Side-chain replacements in a nanobody against a NUDIX protein

A lone phenylalanine on a strand is the only aromatic residue at this site on the target, a NUDIX domain-containing protein from Actinomycetes. The site also takes in glycine-rich loops and a short helix. All structures and binding outcomes here are predicted by computation, and none is measured.

Target sequence: MEMIDFVDADDRVVGRGQRGGARDAGLHYRVAATVVLSADRVLVYRRPGTAGVYPGHHDVLVGGTVRSGESYRQAAERELAEEFGIRPVLREAVRERRESPIGPCHLAVYLAEARGRLRPDPAEVDHHELLSVAEVLARPPRPFVAVGLAVLRRLFREHPDAFRREPLP

Starting nanobody: QVQLVESGGGLVQAGDSLRLSCAASGRLDGTVAIGWFRQAPGKERERVASIYLFVGKTDYADSVKGRFTISRDNAKRTLYLQMNTLKPEDTAVYYCAAFLSDNKWYWGQGTQVTVSS

Here is the predicted structure of the unmutated complex.
């Protein structure tokens, strides 16, 4: 049983409970995710067919629901460690309200560079690869989580230095 | 067990005021939000007003802001909805509801409010 904070439209904590079911109460939950880059490529993964949300879909957002007592950054770090076994330095790049299959949420998106071996958890990831960002935006593998593509396009537009083949000084 | 019982509905003319009450009984431990919903014939149920009990914050649908006020009396275990400047489009069955931390909803039976021109 996972406990989360429920938040209002202004991201203020107004309750606590189990994940799901908050939509009709006018409540939001918090999501933290990371887009993982390696030079001009992005980590794309596929969810197992048994996933509760977006089964079998490809995504670039590595993350999940922020637990009660966690910050957005702490949740992003935990999810990367759990799903891919990495602990990169995170930079916050996007904060926005989004609709999700289980209700409205506040989404914080971080950028990170992969600088080592990925260790995917097969319970969360059934396939992964590093793909050209330009190719993903032009011809995403199907099916693909729509919010993940929208965020990637926004990051590509707003944070161009993050997508260079070599880090800038 | 949790019971919510609404009262105070009726037939009124446009421009009138009406006050709804919701008496709560049973165990409501872990209540996250309590509030009022309404459903007009042929329409989906919509949230009207709520109190988020952890911090005591109120929230209103845009269509009722400035006209409706939610409040409660903890000693009486009663939730209120004061509805001022009523319009024909406020006609609906009004429900009292509680949302608990285990994702369960408890609903009253509803009270009819009818606003004539």
């Amino acid at each position: 049983m996972e406990m989360i904070d429920f938040v209002d439209a202004d991201d203020r904590v107004v309750g606590r409970g189990q994940r799901g079911g908050a939509r009709d109460a006018g409540l939001h939950y918090r999501v933290a995710a990371t887009v993982v880059l390696s030079a001009d490529r992005v980590l794309v993964y596929r969810r197992p067919g048994t996933a509760g949300v977006y089964p079998g879909h490809h995504d670039v957002l590595v993350g999940g629901t922020v637990r009660s007592g966690e910050s957005y950054r702490q949740a992003a770090e935990r999810e990367l460690a759990e799903e891919f076994g990495i602990r990169p330095v995170l930079r916050e790049a996007v904060r926005e309200r989004r609709e999700s299959p289980i209700g409205p949420c506040h989404l914080a998106v971080y950028l990170a560079e992969a600088r080592g071996r990925l260790r995917p958890d097969p319970a969360e990831v059934d396939h992964h690869e590093l793909l050209s960002v330009a190719e993903v935006l032009a011809r995403p593998p199907r099916p693909f989580v729509a919010v993940g593509l929208a965020v990637l396009r926004r990051l590509f537009r707003e944070h161009p230095d993050a997508f260079r083949r070599e880090p800038l000084p | 067990q949790v019971q919510l019982v609404e009262s105070g509905g009726g037939l009124v003319q446009a421009g009138d005021s009406l006050r709804l009450s919701c008496a709560a009984s049973g165990r409501l431990d872990g209540t996250v939000a309590i509030g009022w919903f309404r459903q007009a014939p042929g329409k989906e149920r919509e949230r009207v007003a709520s109190i988020y009990l952890f911090v005591g914050k109120t929230d209103y649908a845009d269509s009722v802001k400035g006209r409706f006020t939610i409040s409660r009396d903890n000693a009486k275990r009663t939730l209120y909805l004061q509805m001022n400047t009523l319009k024909p489009e406020d006609t609906a069955v009004y429900y009292c509801a509680a949302f608990l931390s285990d994702n369960k909803w408890y609903w009253g039976q509803g009270t009819q409010v009818t606003v004539s021109s």

Numbering is sequential along each chain, with no antibody scheme applied. Every mutant alters the nanobody and is compared with the working design, the best so far.

In CDR3, Phe99 lies against target Phe6, Gly21, Ala22, Ala25 and Leu27. What does p.Phe99Leu do?

Prediction: The mutant scores below the working design and cannot be placed reliably on the target. Leucine is hydrophobic too, but probably lacks the breadth to cover this nonpolar patch.

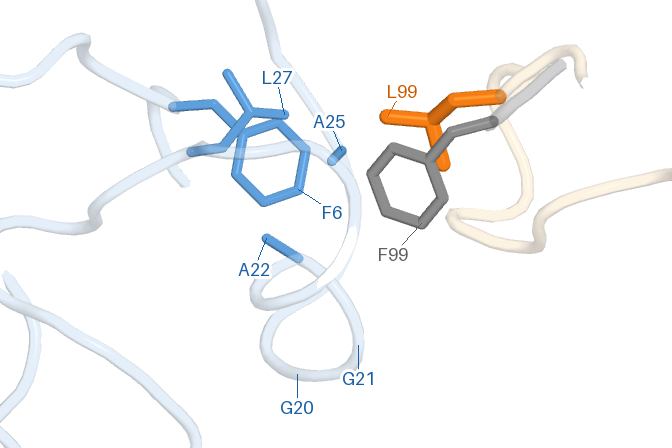
Overlay of p.Phe99Leu on the earlier pose, with the old side chain gray, the new one orange and target residues, including Phe6, Ala25 and Leu27, blue. These views use one predicted model apiece and draw its polar contacts as dashes; the discussion ignores those that don't recur across predictions.

Ser101, also in CDR3, forms a backbone-to-backbone hydrogen bond with target Gln18. How does p.Ser101Leu fare?

Prediction: Predicted affinity falls, and the binding pose becomes uncertain. Leucine has the same backbone groups, so the likely difficulty is a larger side chain where the chains approach closely.

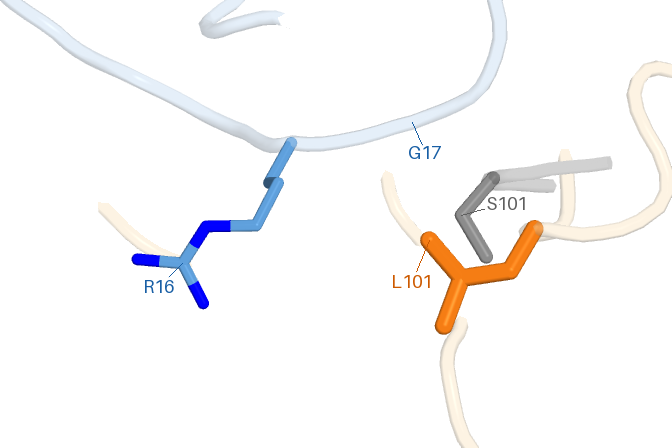
Overlay of p.Ser101Leu on the earlier pose, near target Arg16 and Gly17.

What if the same serine, with its backbone bond to target Gln18, becomes an acid in p.Ser101Glu?

Prediction: This is inferior by the score, with no dependable pose. Glutamate could in principle pair with target Arg16, but no benefit appears, and size may again be the obstacle.

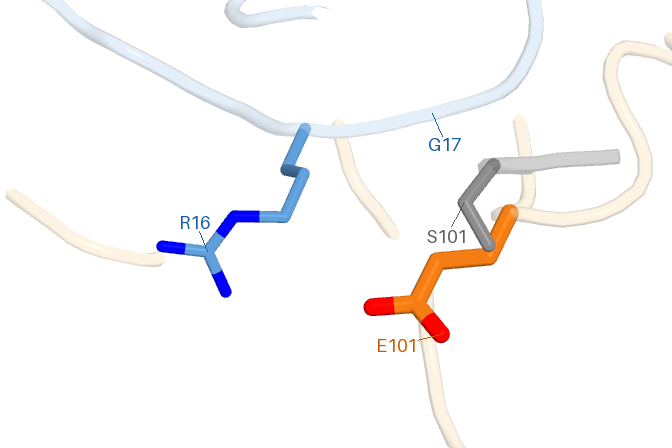
Overlay of p.Ser101Glu on the earlier pose, beside target Arg16 and Gly17.

Tyr52 in CDR2 rests on target Val14 and Leu27 and hydrogen-bonds to the backbone of Ala25 and Gly26. What follows from p.Tyr52Met?

Prediction: It scores below the working design, and its placement is unresolved. Methionine offers nonpolar surface but neither a rigid ring nor a hydroxyl, and either loss could matter.

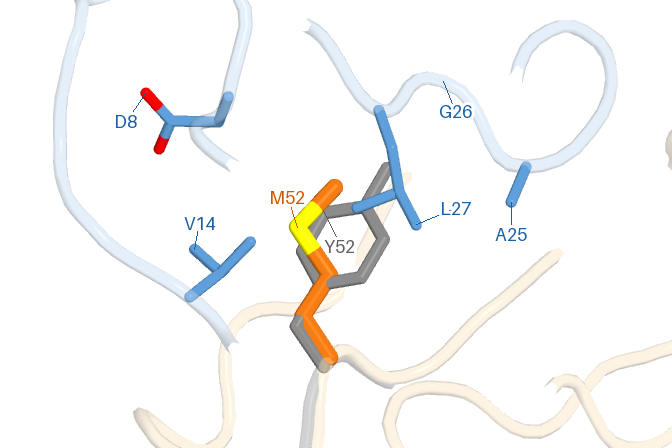
Close-up of p.Tyr52Met with target Asp8, Val14, Ala25, Gly26 and Leu27.

How does p.Tyr52Lys perform in place of that tyrosine's nonpolar contacts and backbone bonds?

Prediction: Predicted affinity drops, and no trustworthy complex emerges. Lysine can donate hydrogen bonds, but like methionine it is flexible and presumably cannot reproduce the ring's fit against target Val14 and Leu27.

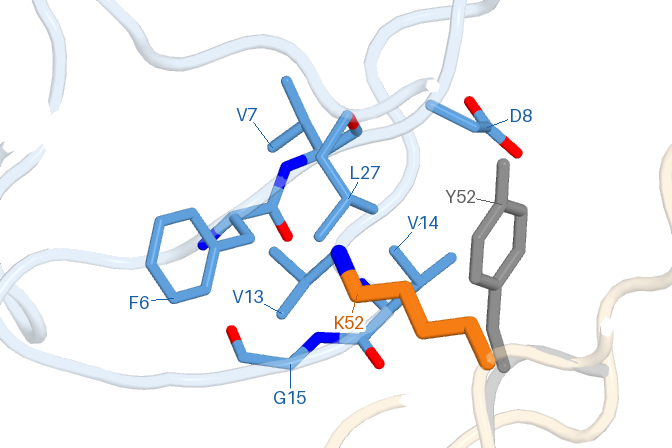
Overlay of p.Tyr52Lys on the earlier pose, among target Phe6, Asp8, Val14 and Leu27.

Val32 in CDR1 touches target Phe6. What is the effect of p.Val32Ala?

Prediction: The mutant is inferior by the score and has no well-defined pose. Alanine may be too short to reach the target's ring.

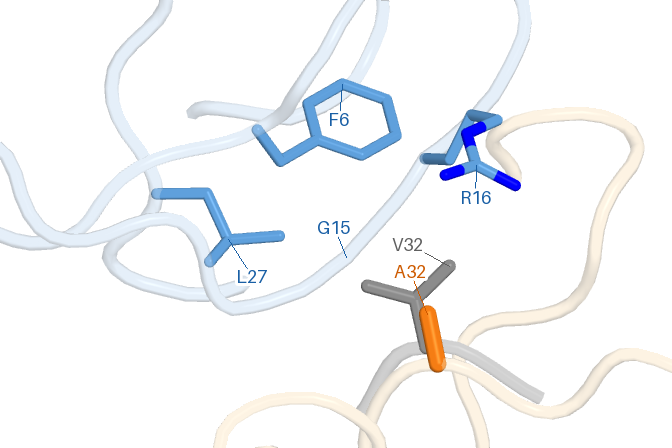
Overlay of p.Val32Ala on the earlier pose, near target Phe6 and Leu27.

Ser50 in CDR2 only grazes target Ala25. Where does p.Ser50Asn stand?

Prediction: It scores below the working design, with its position on the target in doubt. So faint a contact explains little, though the larger amide may not fit here.

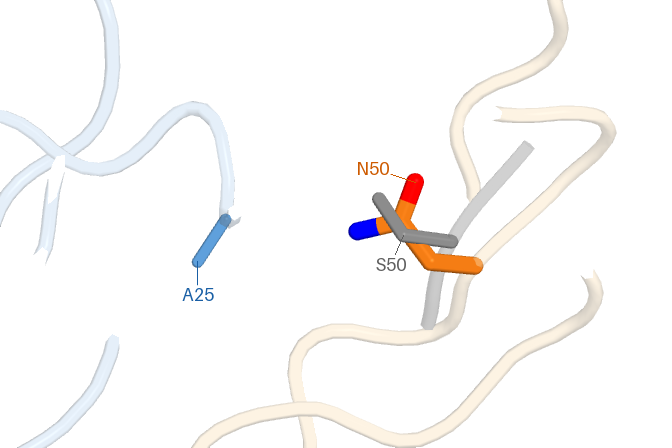
Close-up of p.Ser50Asn beside target Ala25.

Asn103 in CDR3 meets target Gln18 and Gly20 and hydrogen-bonds to the backbone of Arg19 and Gly20. What comes of p.Asn103Ala?

Prediction: Predicted affinity rises sharply, and this becomes the working design. Ala103 keeps the contacts with target Gln18 and Gly20 without the hydrogen bonds, while the nanobody's Trp105 gains a bond to the backbone of target Gly21. A small side chain may let CDR3 settle better against this loop, and the amide's bonds may never have repaid the cost of shedding water.

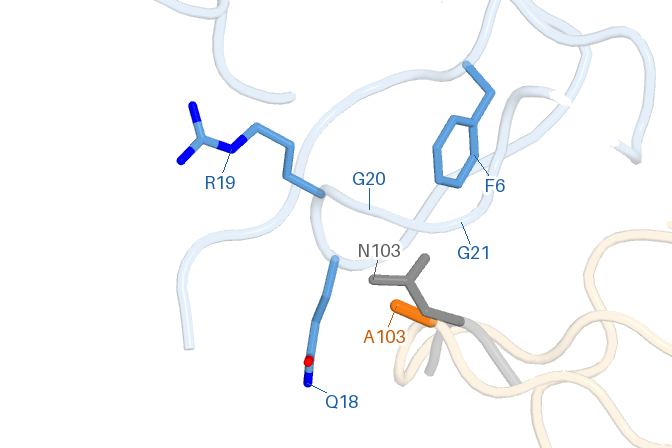
Close-up of p.Asn103Ala with target Phe6, Gln18, Arg19, Gly20 and Gly21.

Trp105 in CDR3 now bonds to the backbone of target Gly21 and leans on Asp24 and Ala25 in the helix. How does p.Trp105Phe compare?

Prediction: It scores above the working design and is carried forward alongside Ala103. Phe105 retains the helix contacts but cannot make the hydrogen bond. Elsewhere, nanobody Arg47 loses contact with target Ala25, and nanobody Phe99 with target Ala22. These losses do not explain the gain, though the smaller ring may sit more comfortably on the helix.

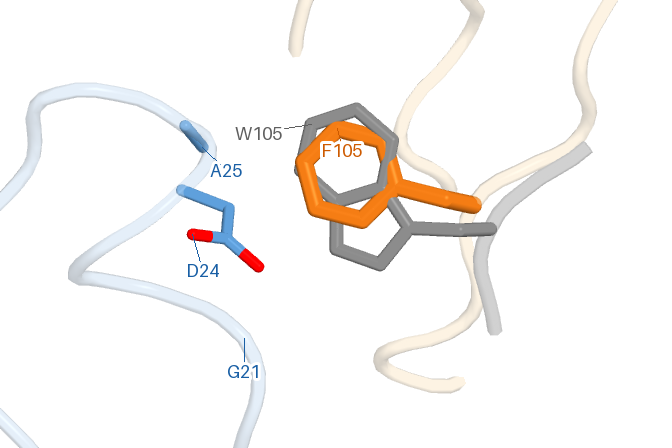
Close-up of p.Trp105Phe with target Gly21, Asp24 and Ala25.

With Phe105 resting on target Asp24 and Ala25, what does p.Phe105Ile bring?

Prediction: The mutant is far inferior by the score. Ile105 merely brushes target Gly21 and Asp24. Nanobody Arg47 regains target Ala25, but nanobody Phe99 leaves target Phe6, Gly21 and Leu27 and picks up Asp24. A flat ring at 105 seems to help hold Phe99 in place, which a branched aliphatic group does not.

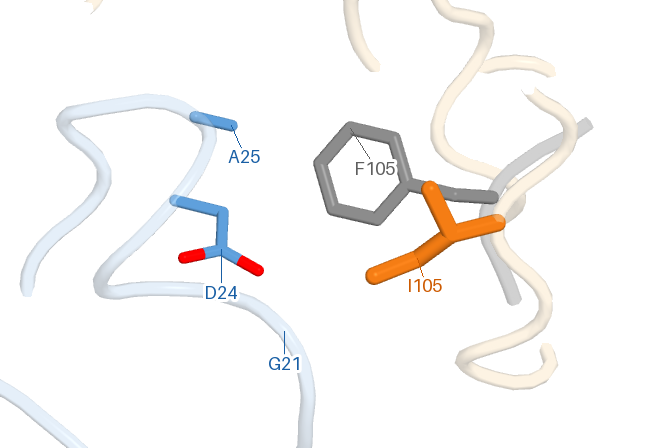
Close-up of p.Phe105Ile near target Gly21, Asp24 and Ala25.

Val32 still contacts target Phe6. How does p.Val32Ala behave with Ala103 and Phe105 present?

Prediction: Predicted affinity falls steeply, and the pose is again unreliable. A loss in both backgrounds suggests that valine's nonpolar bulk matters beside the target's ring.

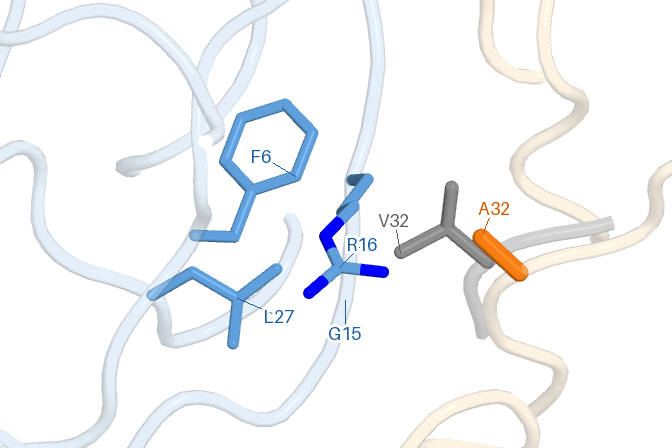
Overlay of p.Val32Ala on the earlier pose, with target Phe6, Gly15, Arg16 and Leu27.

What happens when p.Phe105Asn puts an amide where the ring meets target Asp24 and Ala25?

Prediction: It scores below the working design. Asn105 bonds to the backbone of target Gly21 but gives up the helix contacts. Nanobody Phe99 trades target Phe6 and Gly21 for Asp24, and nanobody Tyr52 loses its bond to target Gly26. As with isoleucine, removing the ring appears to unsettle its neighbors.

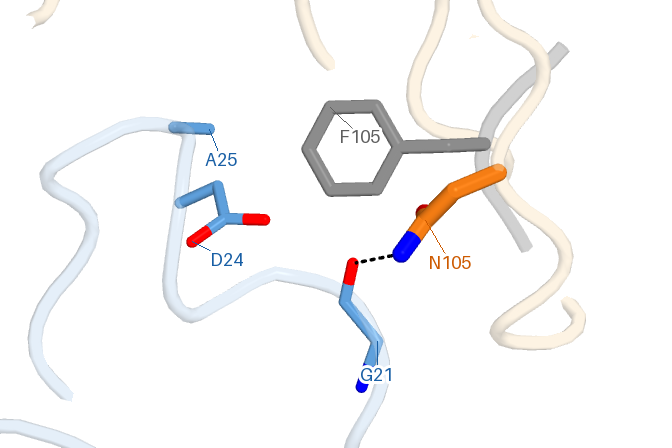
Close-up of p.Phe105Asn with target Gly21, Asp24 and Ala25.

Lys104 in CDR3 has no lasting contact with the target. What is the result of p.Lys104Thr?

Prediction: The mutant is inferior by the score. Thr104 also stays clear of the target, while nanobody Ala103 loses target Gln18 and nanobody Arg47 regains target Ala25. Direct contacts give no explanation, but branched threonine may alter the shape of the loop.

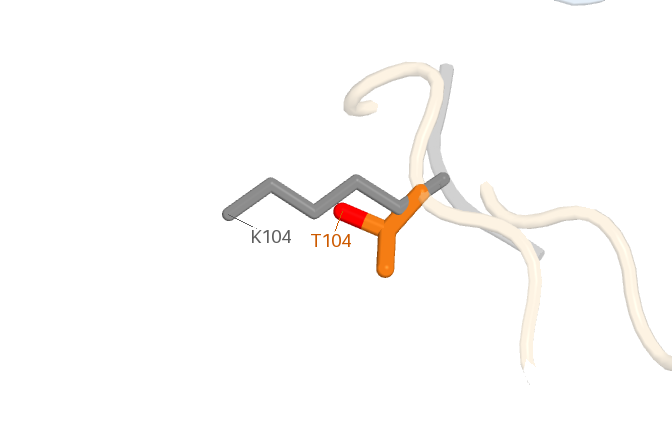
Close-up of p.Lys104Thr, with no target residue near enough to show.

Ser101 retains its backbone bond to target Gln18. How does p.Ser101Tyr turn out?

Prediction: Predicted affinity declines. The bond survives, but the ring adds no steady contact, and again nanobody Ala103 loses target Gln18 as nanobody Arg47 regains target Ala25. Together with leucine and glutamate, this suggests that the position suits a small side chain.

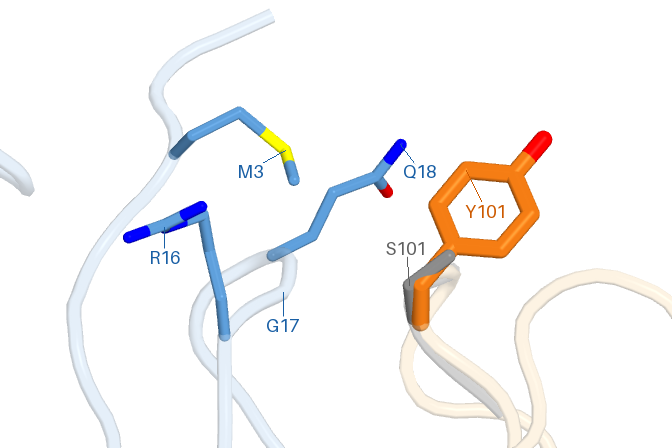
Close-up of p.Ser101Tyr with target Met3, Arg16, Gly17 and Gln18.

Ala33 in CDR1 makes no steady contact with the target. What does p.Ala33Val change?

Prediction: It scores below the working design. Val33 reaches target Leu27, but nanobody Tyr52 loses its bond to the backbone of target Ala25. The added bulk may nudge the tyrosine aside, costing more than the new contact provides.

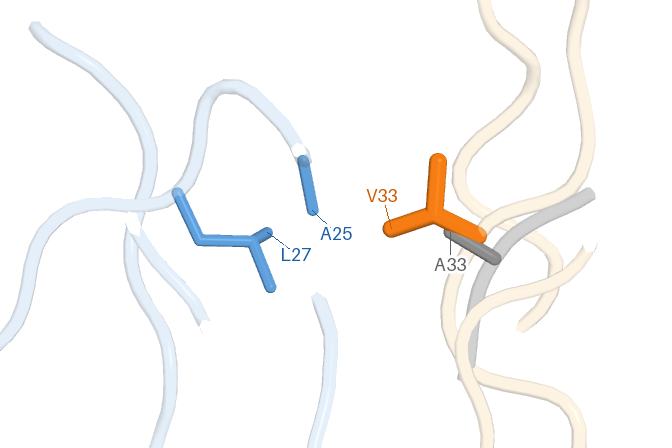
Close-up of p.Ala33Val beside target Ala25 and Leu27.

Phe54 in CDR2 now spreads across target Val13, Val14, Gly15 and Arg16. How does p.Phe54Leu fare?

Prediction: The mutant is superior by the score and is kept. Leu54 touches only target Val14 and Gly15. The narrower footprint does not itself explain the gain, though leucine may fit this strand with less strain.

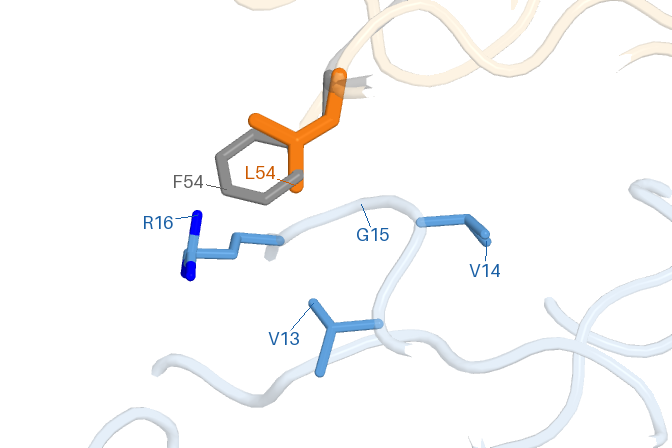
Close-up of p.Phe54Leu along target Val13, Val14, Gly15 and Arg16.

The best design overall is p.Phe54Leu/p.Asn103Ala/p.Trp105Phe. It scores far above the starting nanobody, and its predicted interface is moderately confident.

Final nanobody: QVQLVESGGGLVQAGDSLRLSCAASGRLDGTVAIGWFRQAPGKERERVASIYLLVGKTDYADSVKGRFTISRDNAKRTLYLQMNTLKPEDTAVYYCAAFLSDAKFYWGQGTQVTVSS

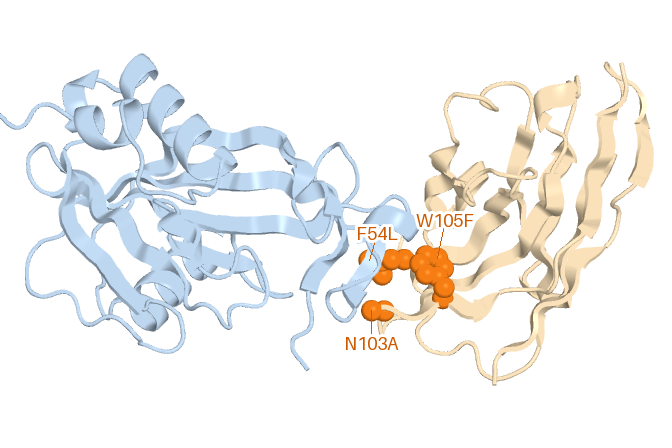
The whole final complex, with the target pale blue, the nanobody pale orange and the side chains that differ from the start as orange spheres.

For this target, the predictions favor a nonpolar center, with the nanobody's Val32 and Phe99 on target Phe6 and its Tyr52 spanning target Val14 and Leu27 while bonding to the backbone of Ala25 and Gly26. They favor an aromatic ring at binder position 105 against the helix, phenylalanine more than tryptophan, and leucine at 54 against target Val14 and Gly15. Small side chains are preferred at 101 and 103, beside target Gln18 and Gly20, and at 33 and 50. Nanobody Arg47 and Val55, and the salt bridge from its Lys57 to target Asp8, also contribute contacts but are untested.

The predictions argue against shrinking Val32, removing the rings at 52, 99 or 105, enlarging the small residues, or putting threonine in place of Lys104. An extra contact or hydrogen bond is not enough here: the favored side chains appear to be those that fit while leaving the nonpolar center intact.